# Interface variants of an antibody Fv against ZYRO0E01628p

The target is ZYRO0E01628p from Zygosaccharomyces.

Target sequence: MTGLSESFLQLTMLGDGSPNEDVLQLLMYSNFREQLSESAQELHNITDRILVHRASRSVTSIEAHGLILPLMAMLIESRERAKRIYRDALSSRMSTTTDWNIDPLCDEVHEELIRTNDLLKLYPRRESLW

Starting Fv, numbered sequentially along each chain: VH: QVQLQESGPGLVKPSETLSLTCTVSGFSVENDDWHWVRQAPGKGLEWLGVIDLTEITTYNTPFTSRLTISVDTSKNQFSLKLSSVTAADTAVYYCARMYKRNFDHWGQGTLVTVSS VL: EIVLTQSPDFQSVTPKEKVTITCRASQSVGSNLHWYQQKPDQSPKLLIKHASTLVSGIPSRFSGSGSGTDFTLTINSLEAEDAATYYCQQSSFYPFTFGQGTKLEIK

Co-folded model of the target and the binder:
């Protein structure tokens, strides 16, 4: 997104130099959809990698744990990003009656966050920091 | 398996704060959106508000100045506080889980009477 | 705010008959319209989610249809245990809203 600022700015302006609010809203919701999709996929991929190691019969449980902990750190960061995008997208959606087609993507992020919460109970980092 | 149970005082004096807790079992409170819904005697259902899985709250318009919904993940609970109550706040209060935008689990409800 | 209007408000029905309850939304809610059953002194119970999906454990005599603004709950071959108040509810836009309810009684 950042690499397109000059061309987008030209498209976002009316002939009198004022912002075209319809175009700006279109760009904002397009960005929400992209970020929601990316967040769901990232959570899905990290979660699946952890579950594969947890279920593996080719490594010891100590070896599996050593592979899982770095992935849990990545998962925690990915969760925080996903929650921020989920909150921002949902808050913006509540202020409009236009269907910007973000509900299925919000649902997808929600489902992935549920899967990650189960892993956080199995591998709690909060206890080690307190 | 998932169960929700409301608890709190059944009688609250006018102008005081109504305080209820919903205890969640069989499921983790951080996994979903948690709602409060009420029903005045002989009346329909009224949505009060939600605390979502990111812990952001949204309240129905009449309640924005009086309602607080919060979550306590260590106790697997979420709570409602409604300040400055009047007789109009007498109702059965339900906690509910929303998953994929429908209320699939409800508490059994608790009657709160606002009376001197 | 989206107003959900149910019809009828009340209906007395003979067992084994077909019952149809309608819910009309003041604006489109897509498929985010759900149906609940509430028996006296009990909490609501989800019957139909997303307009037409029957919830696991609910008898197959219950069905739902519609999208957008016009929705229908159908009970085929009504049983005595179906005497209850039925609510539609939308979750497309805050504030979430319920219909005013339809009370069914069995003759």
């Amino acid at each position: 997104m950042t690499g397109l600022s000059e061309s987008f700015l030209q498209l976002t302006m009316l002939g009198d130099g004022s912002p075209n609010e319809d175009v700006l809203q279109l760009l904002m919701y397009s960005n929400f959809r992209e970020q929601l999709s990316e967040s769901a996929q990232e959570l899905h991929n990290i979660t699946d990698r952890i579950l594969v190691h947890r279920a593996s019969r080719s490594v010891t449980s100590i070896e599996a744990h050593g592979l899982i902990l770095p992935l849990m750190a990545m998962l925690i960061e990915s969760r925080e990003r996903a929650k921020r995008i989920y909150r921002d997208a949902l808050s913006s959606r509540m202020s409009t009656t236009t269907d910007w087609n973000i509900d299925p993507l919000c649902d997808e992020v929600h489902e992935e966050l549920i899967r990650t919460n189960d892993l956080l109970k199995l591998y709690p980092r909060r206890e080690s920091l307190w | 398996q998932v169960q929700l149970q409301e608890s709190g005082p059944g009688l609250v004096k006018p102008s005081e704060t109504l305080s209820l807790t919903c205890t969640v079992s069989g499921f983790s409170v951080e996994n979903d959106d948690w709602h409060w819904v009420r029903q005045a005697p002989g009346k329909g259902l009224e949505w009060l508000g939600v605390i979502d899985l990111t812990e952001i709250t949204t309240y129905n318009t009449p309640f924005t100045s009086r309602l607080t919904i919060s979550v306590d993940t260590s106790k697997n609970q979420f709570s409602l506080k409604l300040s400055s109550v009047t007789a109009a706040d007498t109702a059965v209060y339900y906690c509910a889980r929303m998953y994929k935008r429908n209320f699939d689990h409800w508490g059994q409800g608790t009657l709160v009477t606002v009376s001197s | 705010e989206i107003v959900l209007t149910q019809s009828p408000d009340f209906q007395s029905v003979t067992p084994k008959e077909k019952v149809t309850i309608t819910c009309r939304a003041s604006q489109s809610v897509g498929s985010n319209l759900h149906w609940y059953q509430q028996k006296p002194d009990q909490s609501p119970k989800l019957l139909i989610k997303h307009a037409s999906t029957l919830v696991s454990g609910i008898p197959s005599r219950f069905s739902g249809s519609g999208s957008g603004t016009d929705f229908t709950l159908t009970i085929n071959s009504l049983e005595a245990e179906d005497a209850a108040t039925y609510y539609c509810q939308q979750s497309s836009f805050y504030p979430f809203t319920f219909g005013q309810g339809t009370k069914l009684e069995i003759k």

All structures and outcomes here are computed predictions, and none has been tested experimentally.

## The light chain and CDR-H2

The first candidate mutates L:asparagine 32 to aspartate and L:tyrosine 94 to proline (L: and H: mark the binder's light and heavy chains, and target residues have no prefix). In the starting design, the initial lead, L:Asn32 grazes Asp103 and L:Tyr94 rests against Met94. Upon these mutations, the complex is predicted to form less readily. No reliable pose emerges, so repulsion from Asp103 and loss of the aromatic ring are only possible causes.

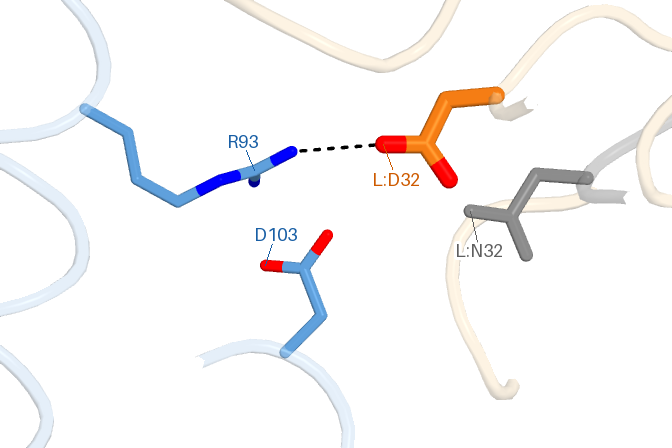
L:asparagine 32 to aspartate near Arg93 and Asp103, with the old side chain gray, the new one orange and target residues blue. These views use one predicted model apiece and draw its polar contacts as dashes; some don't hold up in repeat predictions, and the text doesn't count them.

The second candidate changes H:aspartate 52 to glutamate and L:asparagine 32 to leucine. The original residues only brush Leu90 and Asp103, respectively. Swapping in this pair is expected to leave the Fv a weaker binder. Its placement is again uncertain, and neither mutation can be singled out.

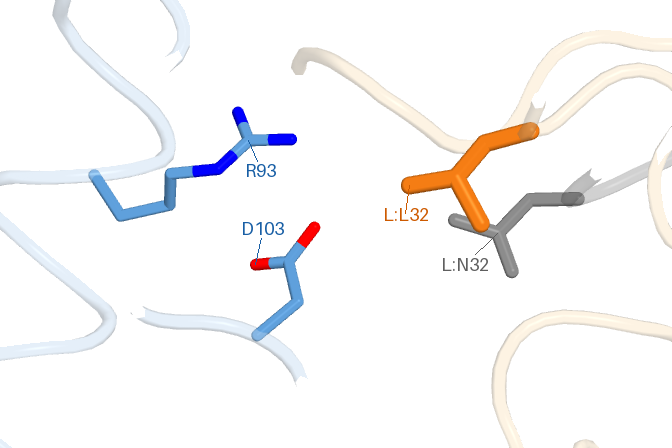
L:asparagine 32 to leucine, with Arg93 and Asp103.

Next comes H:isoleucine 56 to valine, at a position lying against Arg87. The predicted effect on binding is strongly positive, and this candidate becomes the current lead. Valine keeps the Arg87 contact, while H:Ser28 now meets Asn117 and H:Asn31 gains hydrogen bonds to Lys83 and the Leu113 backbone. The smaller side chain may let the heavy chain settle more favorably onto the target helices.

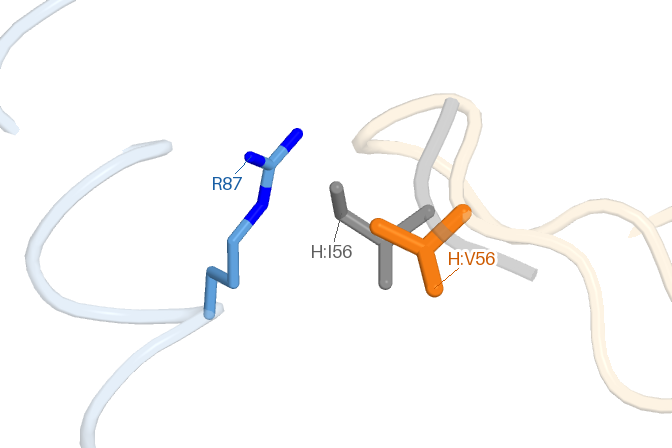
H:isoleucine 56 to valine, beside Arg87.

## CDR-H1 and its neighboring loops

The fourth candidate mutates H:asparagine 31 to aspartate. The asparagine hydrogen-bonds to Lys83, Asn117 and the Leu113 backbone, packs against Leu113, and bonds to His110 through its own backbone. If this mutation were made, binding would probably be compromised. Aspartate keeps the His110 bond and forms salt bridges with Arg79 and Lys83, but gives up Leu113 and Asn117, and H:Ser28 and H:Glu30 also lose Asn117. In this background, the new charge pairs apparently do not repay those losses.

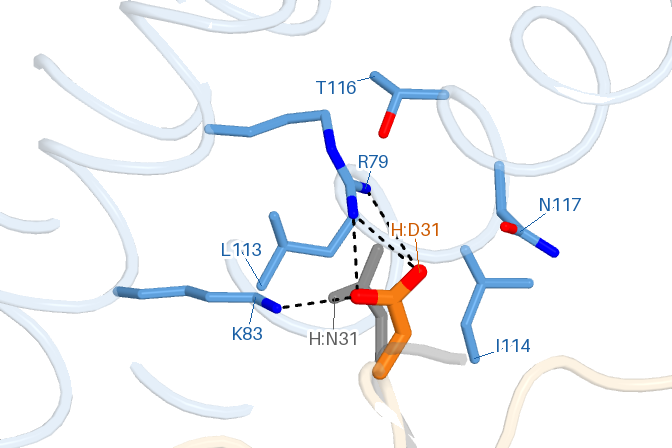
H:asparagine 31 to aspartate, among Arg79, Lys83, Leu113 and Asn117.

The fifth candidate combines H:aspartate 52 to glutamate with H:arginine 101 to histidine. H:Asp52 lies at the edge of Leu90, while H:Arg101, in CDR-H3, packs and forms a salt bridge with Asp103, close to the like-charged Arg93. Upon these mutations, the modelled complex forms far less readily. There is no dependable pose to inspect, although a shorter, mostly neutral histidine would plausibly lose the salt bridge.

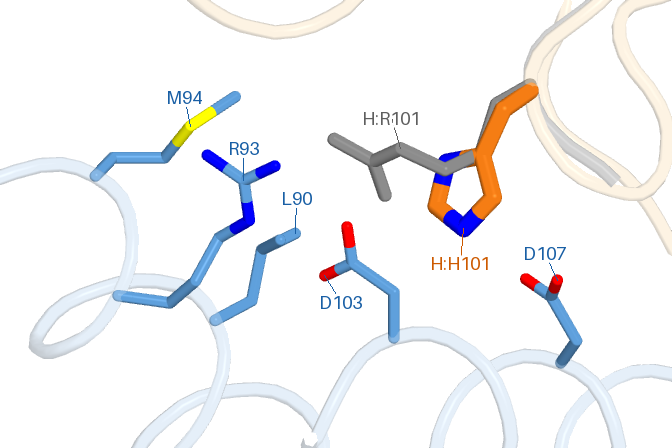
H:arginine 101 to histidine, overlaid on the current lead's pose, with Arg93, Asp103 and Asp107.

The sixth candidate pairs H:asparagine 31 to aspartate with H:valine 56 to serine. The asparagine engages Lys83, His110, Leu113 and Asn117, and the valine touches Arg87. Swapping in both is predicted to give a weaker binder. H:Asp31 bonds to His110 and Asn117 and meets Ile114, but lacks Lys83 and Leu113. Serine still reaches Arg87, though H:Thr54 stops packing there. Losses in either loop could be responsible.

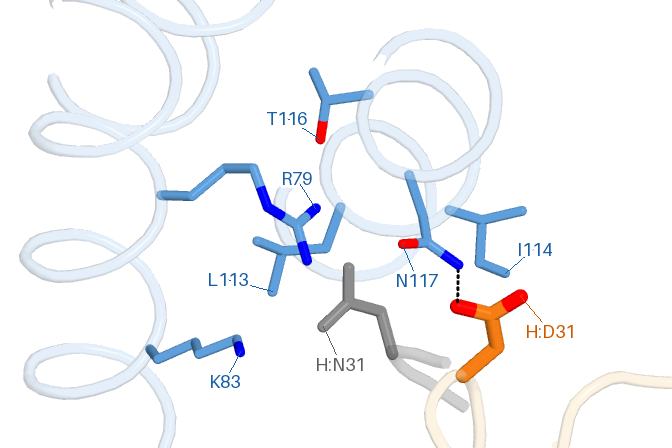
H:asparagine 31 to aspartate, with Lys83, Leu113, Ile114 and Asn117.

The seventh candidate changes H:aspartate 32 to glutamine and H:aspartate 33 to histidine. The former hydrogen-bonds to His110, and the latter scarcely reaches Tyr86 and His110. The computed effect on binding is positive, and both mutations enter the current lead. H:Gln32 lies against Ile114, H:His33 both packs and hydrogen-bonds with Tyr86, and H:Arg101 gains a salt bridge to Asp107. Larger polar residues seem to reach this surface better than short acids, though their separate contributions are unknown.

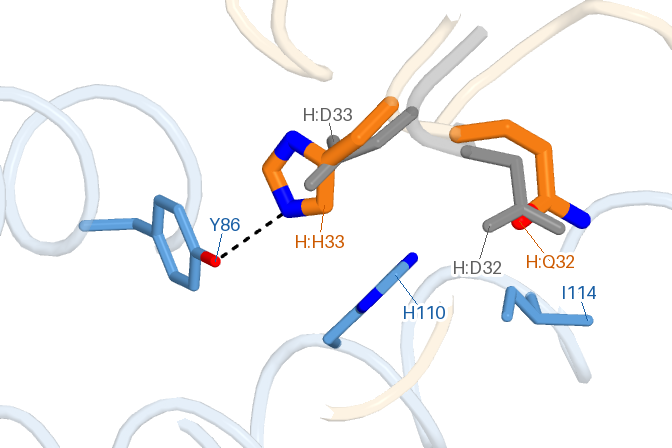
H:aspartate 32 to glutamine and H:aspartate 33 to histidine, with Tyr86, His110 and Ile114.

## Hydrophobic contacts of CDR-H2 and the CDR3 loops

The eighth candidate mutates H:leucine 53 to isoleucine and H:tyrosine 99 to histidine. The leucine contacts Tyr86 and His110, and the tyrosine covers His110 and Ile114. If both mutations were made, binding would be expected to suffer. Isoleucine keeps the same partners, whereas histidine trades the tyrosine's packing for a hydrogen bond to Glu111, and H:Lys100 loses its salt bridge to that glutamate. This suggests a cost in CDR-H3, without clearing the isoleucine.

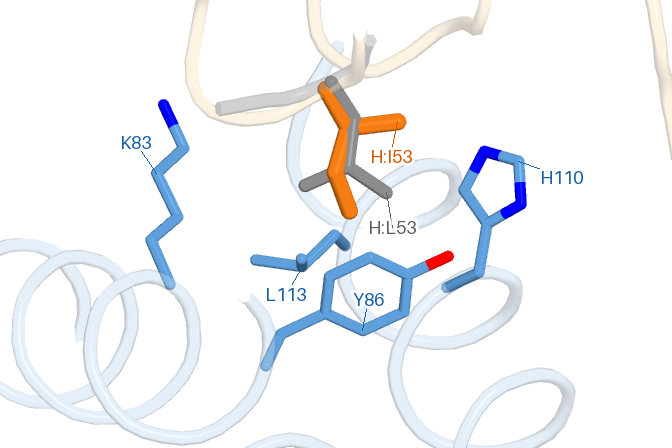
H:leucine 53 to isoleucine, among Lys83, Tyr86, His110 and Leu113.

A single mutation follows, H:tyrosine 99 to alanine, again replacing the ring that lies on His110 and Ile114. Upon this change, the complex is predicted to form less readily. Alanine makes no persistent contact with the target, which supports the inference that the tyrosine's packing matters.

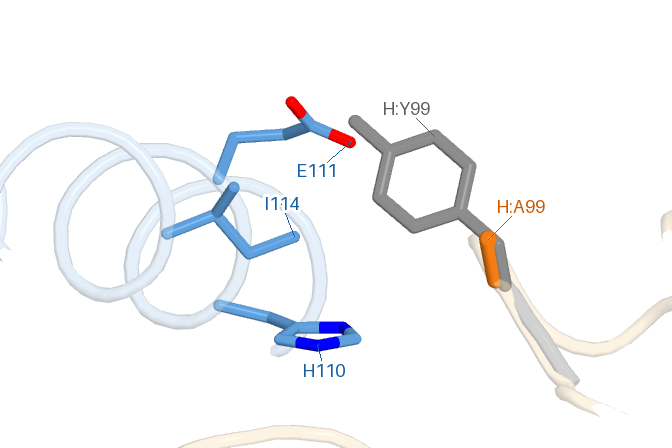
H:tyrosine 99 to alanine, with His110, Glu111 and Ile114.

The tenth candidate changes L:phenylalanine 93 to tyrosine, where the ring sits against the target loop at Thr96 and Thr97. Swapping in tyrosine is expected to leave an about equally good binder, and the current lead stands. Tyrosine packs against Thr97 and hydrogen-bonds to its backbone, perhaps offsetting the lost Thr96 contact.

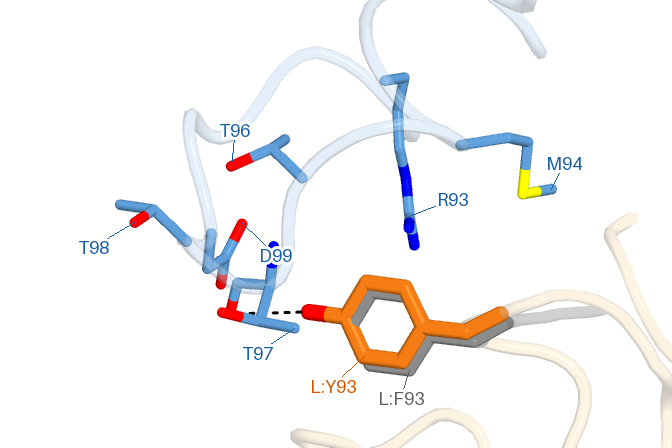
L:phenylalanine 93 to tyrosine, beside Met94, Thr96 and Thr97.

## CDR-H1 and CDR-L3

The eleventh candidate carries H:glutamate 30 to serine and H:histidine 33 to phenylalanine. The glutamate forms a salt bridge with Arg79 and bonds through its backbone to Asn117, while the histidine packs and hydrogen-bonds with Tyr86. The predicted effect on binding is strongly negative. Serine retains only the backbone bond. Phenylalanine touches Tyr86, Leu90 and His110 but cannot supply the hydrogen bond, and L:Phe96 leaves Met94. Broader packing appears not to replace the missing polar interactions.

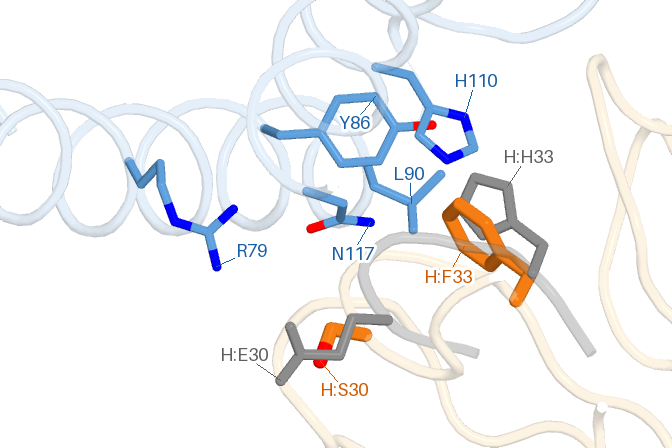
H:glutamate 30 to serine and H:histidine 33 to phenylalanine, with Arg79, Tyr86, Leu90, His110 and Asn117.

The twelfth candidate mutates H:histidine 33 to glutamine and L:serine 92 to tyrosine. The histidine holds Tyr86, and the serine's backbone bonds to Arg93. If these mutations were made, predicted binding would be severely compromised. Glutamine keeps the Tyr86 hydrogen bond without the packing. L:Tyr92 retains the backbone bond, leans on Arg93 and bonds to the Thr97 backbone, while L:Phe93 replaces L:Phe96 against Met94. Either the missing histidine ring or a rearranged CDR-L3 could explain the result.

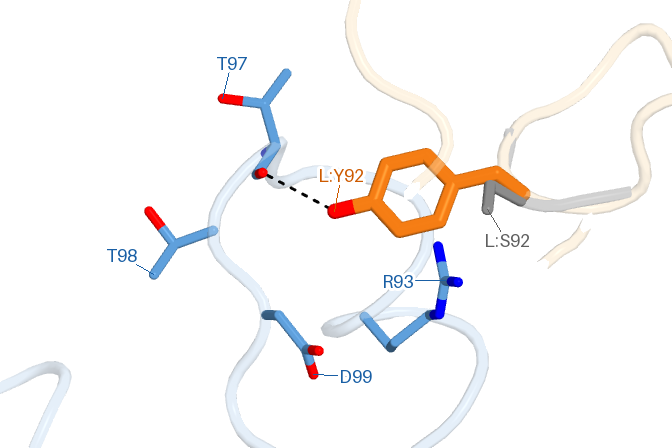
L:serine 92 to tyrosine, near Arg93 and Thr97.

The thirteenth candidate joins H:asparagine 31 to aspartate with L:phenylalanine 93 to leucine. Here the asparagine bonds to Lys83, Asn117 and His110 and touches Leu113, and the phenylalanine contacts Thr96 and Thr97. Upon these mutations, the modelled complex forms more readily, making this candidate the current lead. Leucine keeps both threonine contacts. H:Asp31 forms salt bridges with Arg79 and Lys83 while retaining His110, Leu113 and Asn117, although H:Ser28 and H:Glu30 lose Asn117. Neither earlier aspartate candidate combines the salt bridges with Leu113 packing. The neighboring H:Gln32 and H:His33 may permit this, but the gain could also come from the leucine.

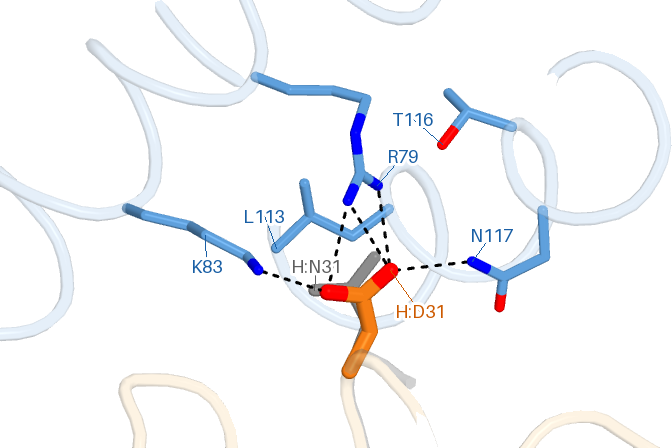
H:asparagine 31 to aspartate, with Arg79, Lys83, Leu113 and Asn117.

## CDR-H2 against the target helices

The fourteenth candidate changes H:threonine 54 to tyrosine. The threonine fits against Lys83 and Arg87, bonding to the latter through both side chain and backbone. Swapping in tyrosine is predicted to leave a much weaker binder. The ring contacts Lys83, Arg84 and Arg87, and a bond forms to the Arg84 backbone, but the Arg87 hydrogen bonds disappear. H:Asp31 also loses Leu113, H:Gln32 its bond to His110, and H:Asp52 its packing with Leu90, suggesting that the bulk displaces neighboring residues.

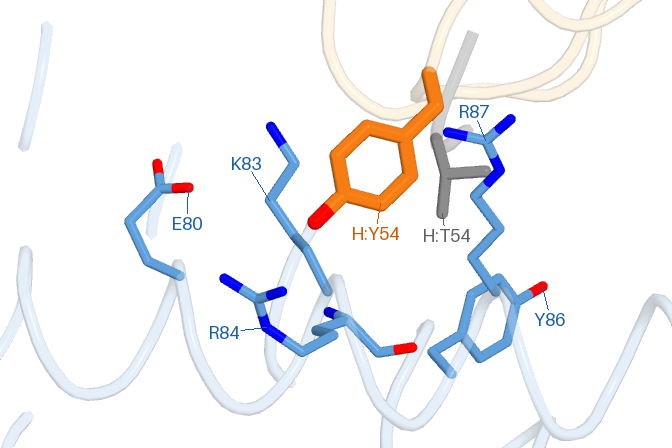
H:threonine 54 to tyrosine, among Lys83, Arg84 and Arg87.

The fifteenth candidate mutates H:leucine 53 to tyrosine, at a site enclosed by Lys83, Tyr86, His110 and Leu113. The computed effect on binding is negative. Tyrosine keeps these partners, and new contacts link H:Asp52 to Tyr86 and L:Ser28 to Thr98. However, H:Gln32 loses His110 and Ile114, and H:His33 loses its Tyr86 hydrogen bond. The larger ring probably fits at the expense of CDR-H1.

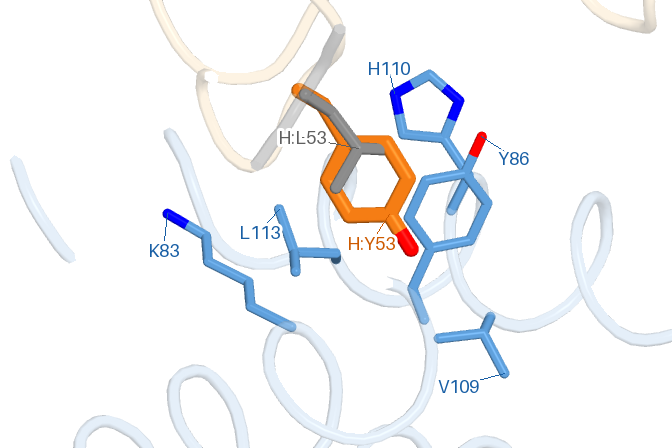
H:leucine 53 to tyrosine, with Lys83, Tyr86, His110 and Leu113.

## The interface as a whole

The best design overall is the thirteenth candidate, which differs from the start by H:Asp31, H:Gln32, H:His33, H:Val56 and L:Leu93. Its interface is modelled with confidence, and its predicted binding is far better than that of the starting Fv.

Its sequence is: VH: QVQLQESGPGLVKPSETLSLTCTVSGFSVEDQHWHWVRQAPGKGLEWLGVIDLTEVTTYNTPFTSRLTISVDTSKNQFSLKLSSVTAADTAVYYCARMYKRNFDHWGQGTLVTVSS VL: EIVLTQSPDFQSVTPKEKVTITCRASQSVGSNLHWYQQKPDQSPKLLIKHASTLVSGIPSRFSGSGSGTDFTLTINSLEAEDAATYYCQQSSLYPFTFGQGTKLEIK

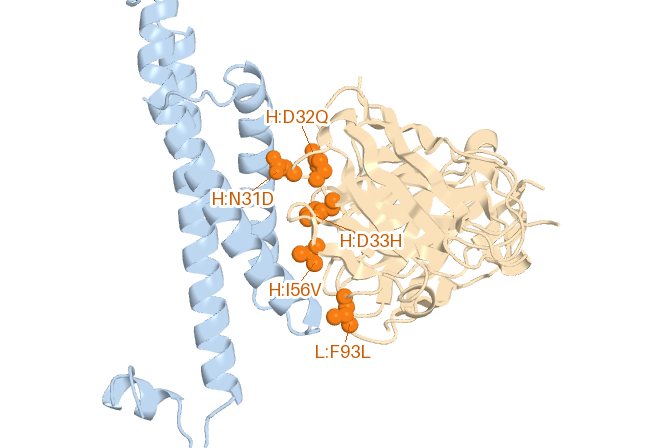
The whole complex, with the target pale blue, the binder pale orange and side chains that differ from the start as orange spheres.

The predictions favor a binder that matches the charges on the target helices. H:Asp31 faces Arg79 and Lys83, while H:Lys100 pairs with Glu111 and H:Arg101 with Asp103 and Asp107. The aspartate accompanies an improvement only where it also keeps Leu113 and Asn117. Between these charged patches, the preferred residues both pack and hydrogen-bond: H:Gln32 at His110 and Ile114, H:His33 at Tyr86, and H:Thr54 at Arg87. Compact hydrophobic side chains, H:Leu53 and H:Val56, and the ring of H:Tyr99 complete the heavy-chain surface. In the light chain, L:Asn32 bonds to Asp103, L:Ser92 bonds to Arg93, and L:Tyr94 and L:Phe96 cover Met94, while L:93 accepts leucine or an aromatic ring.

The predictions most clearly disfavor a bulky tyrosine at H:53 or H:54 and removal of the ring at H:99. Paired mutations also argue, less directly, against lengthening H:Asp52 or replacing H:His33, H:Arg101 or L:Asn32.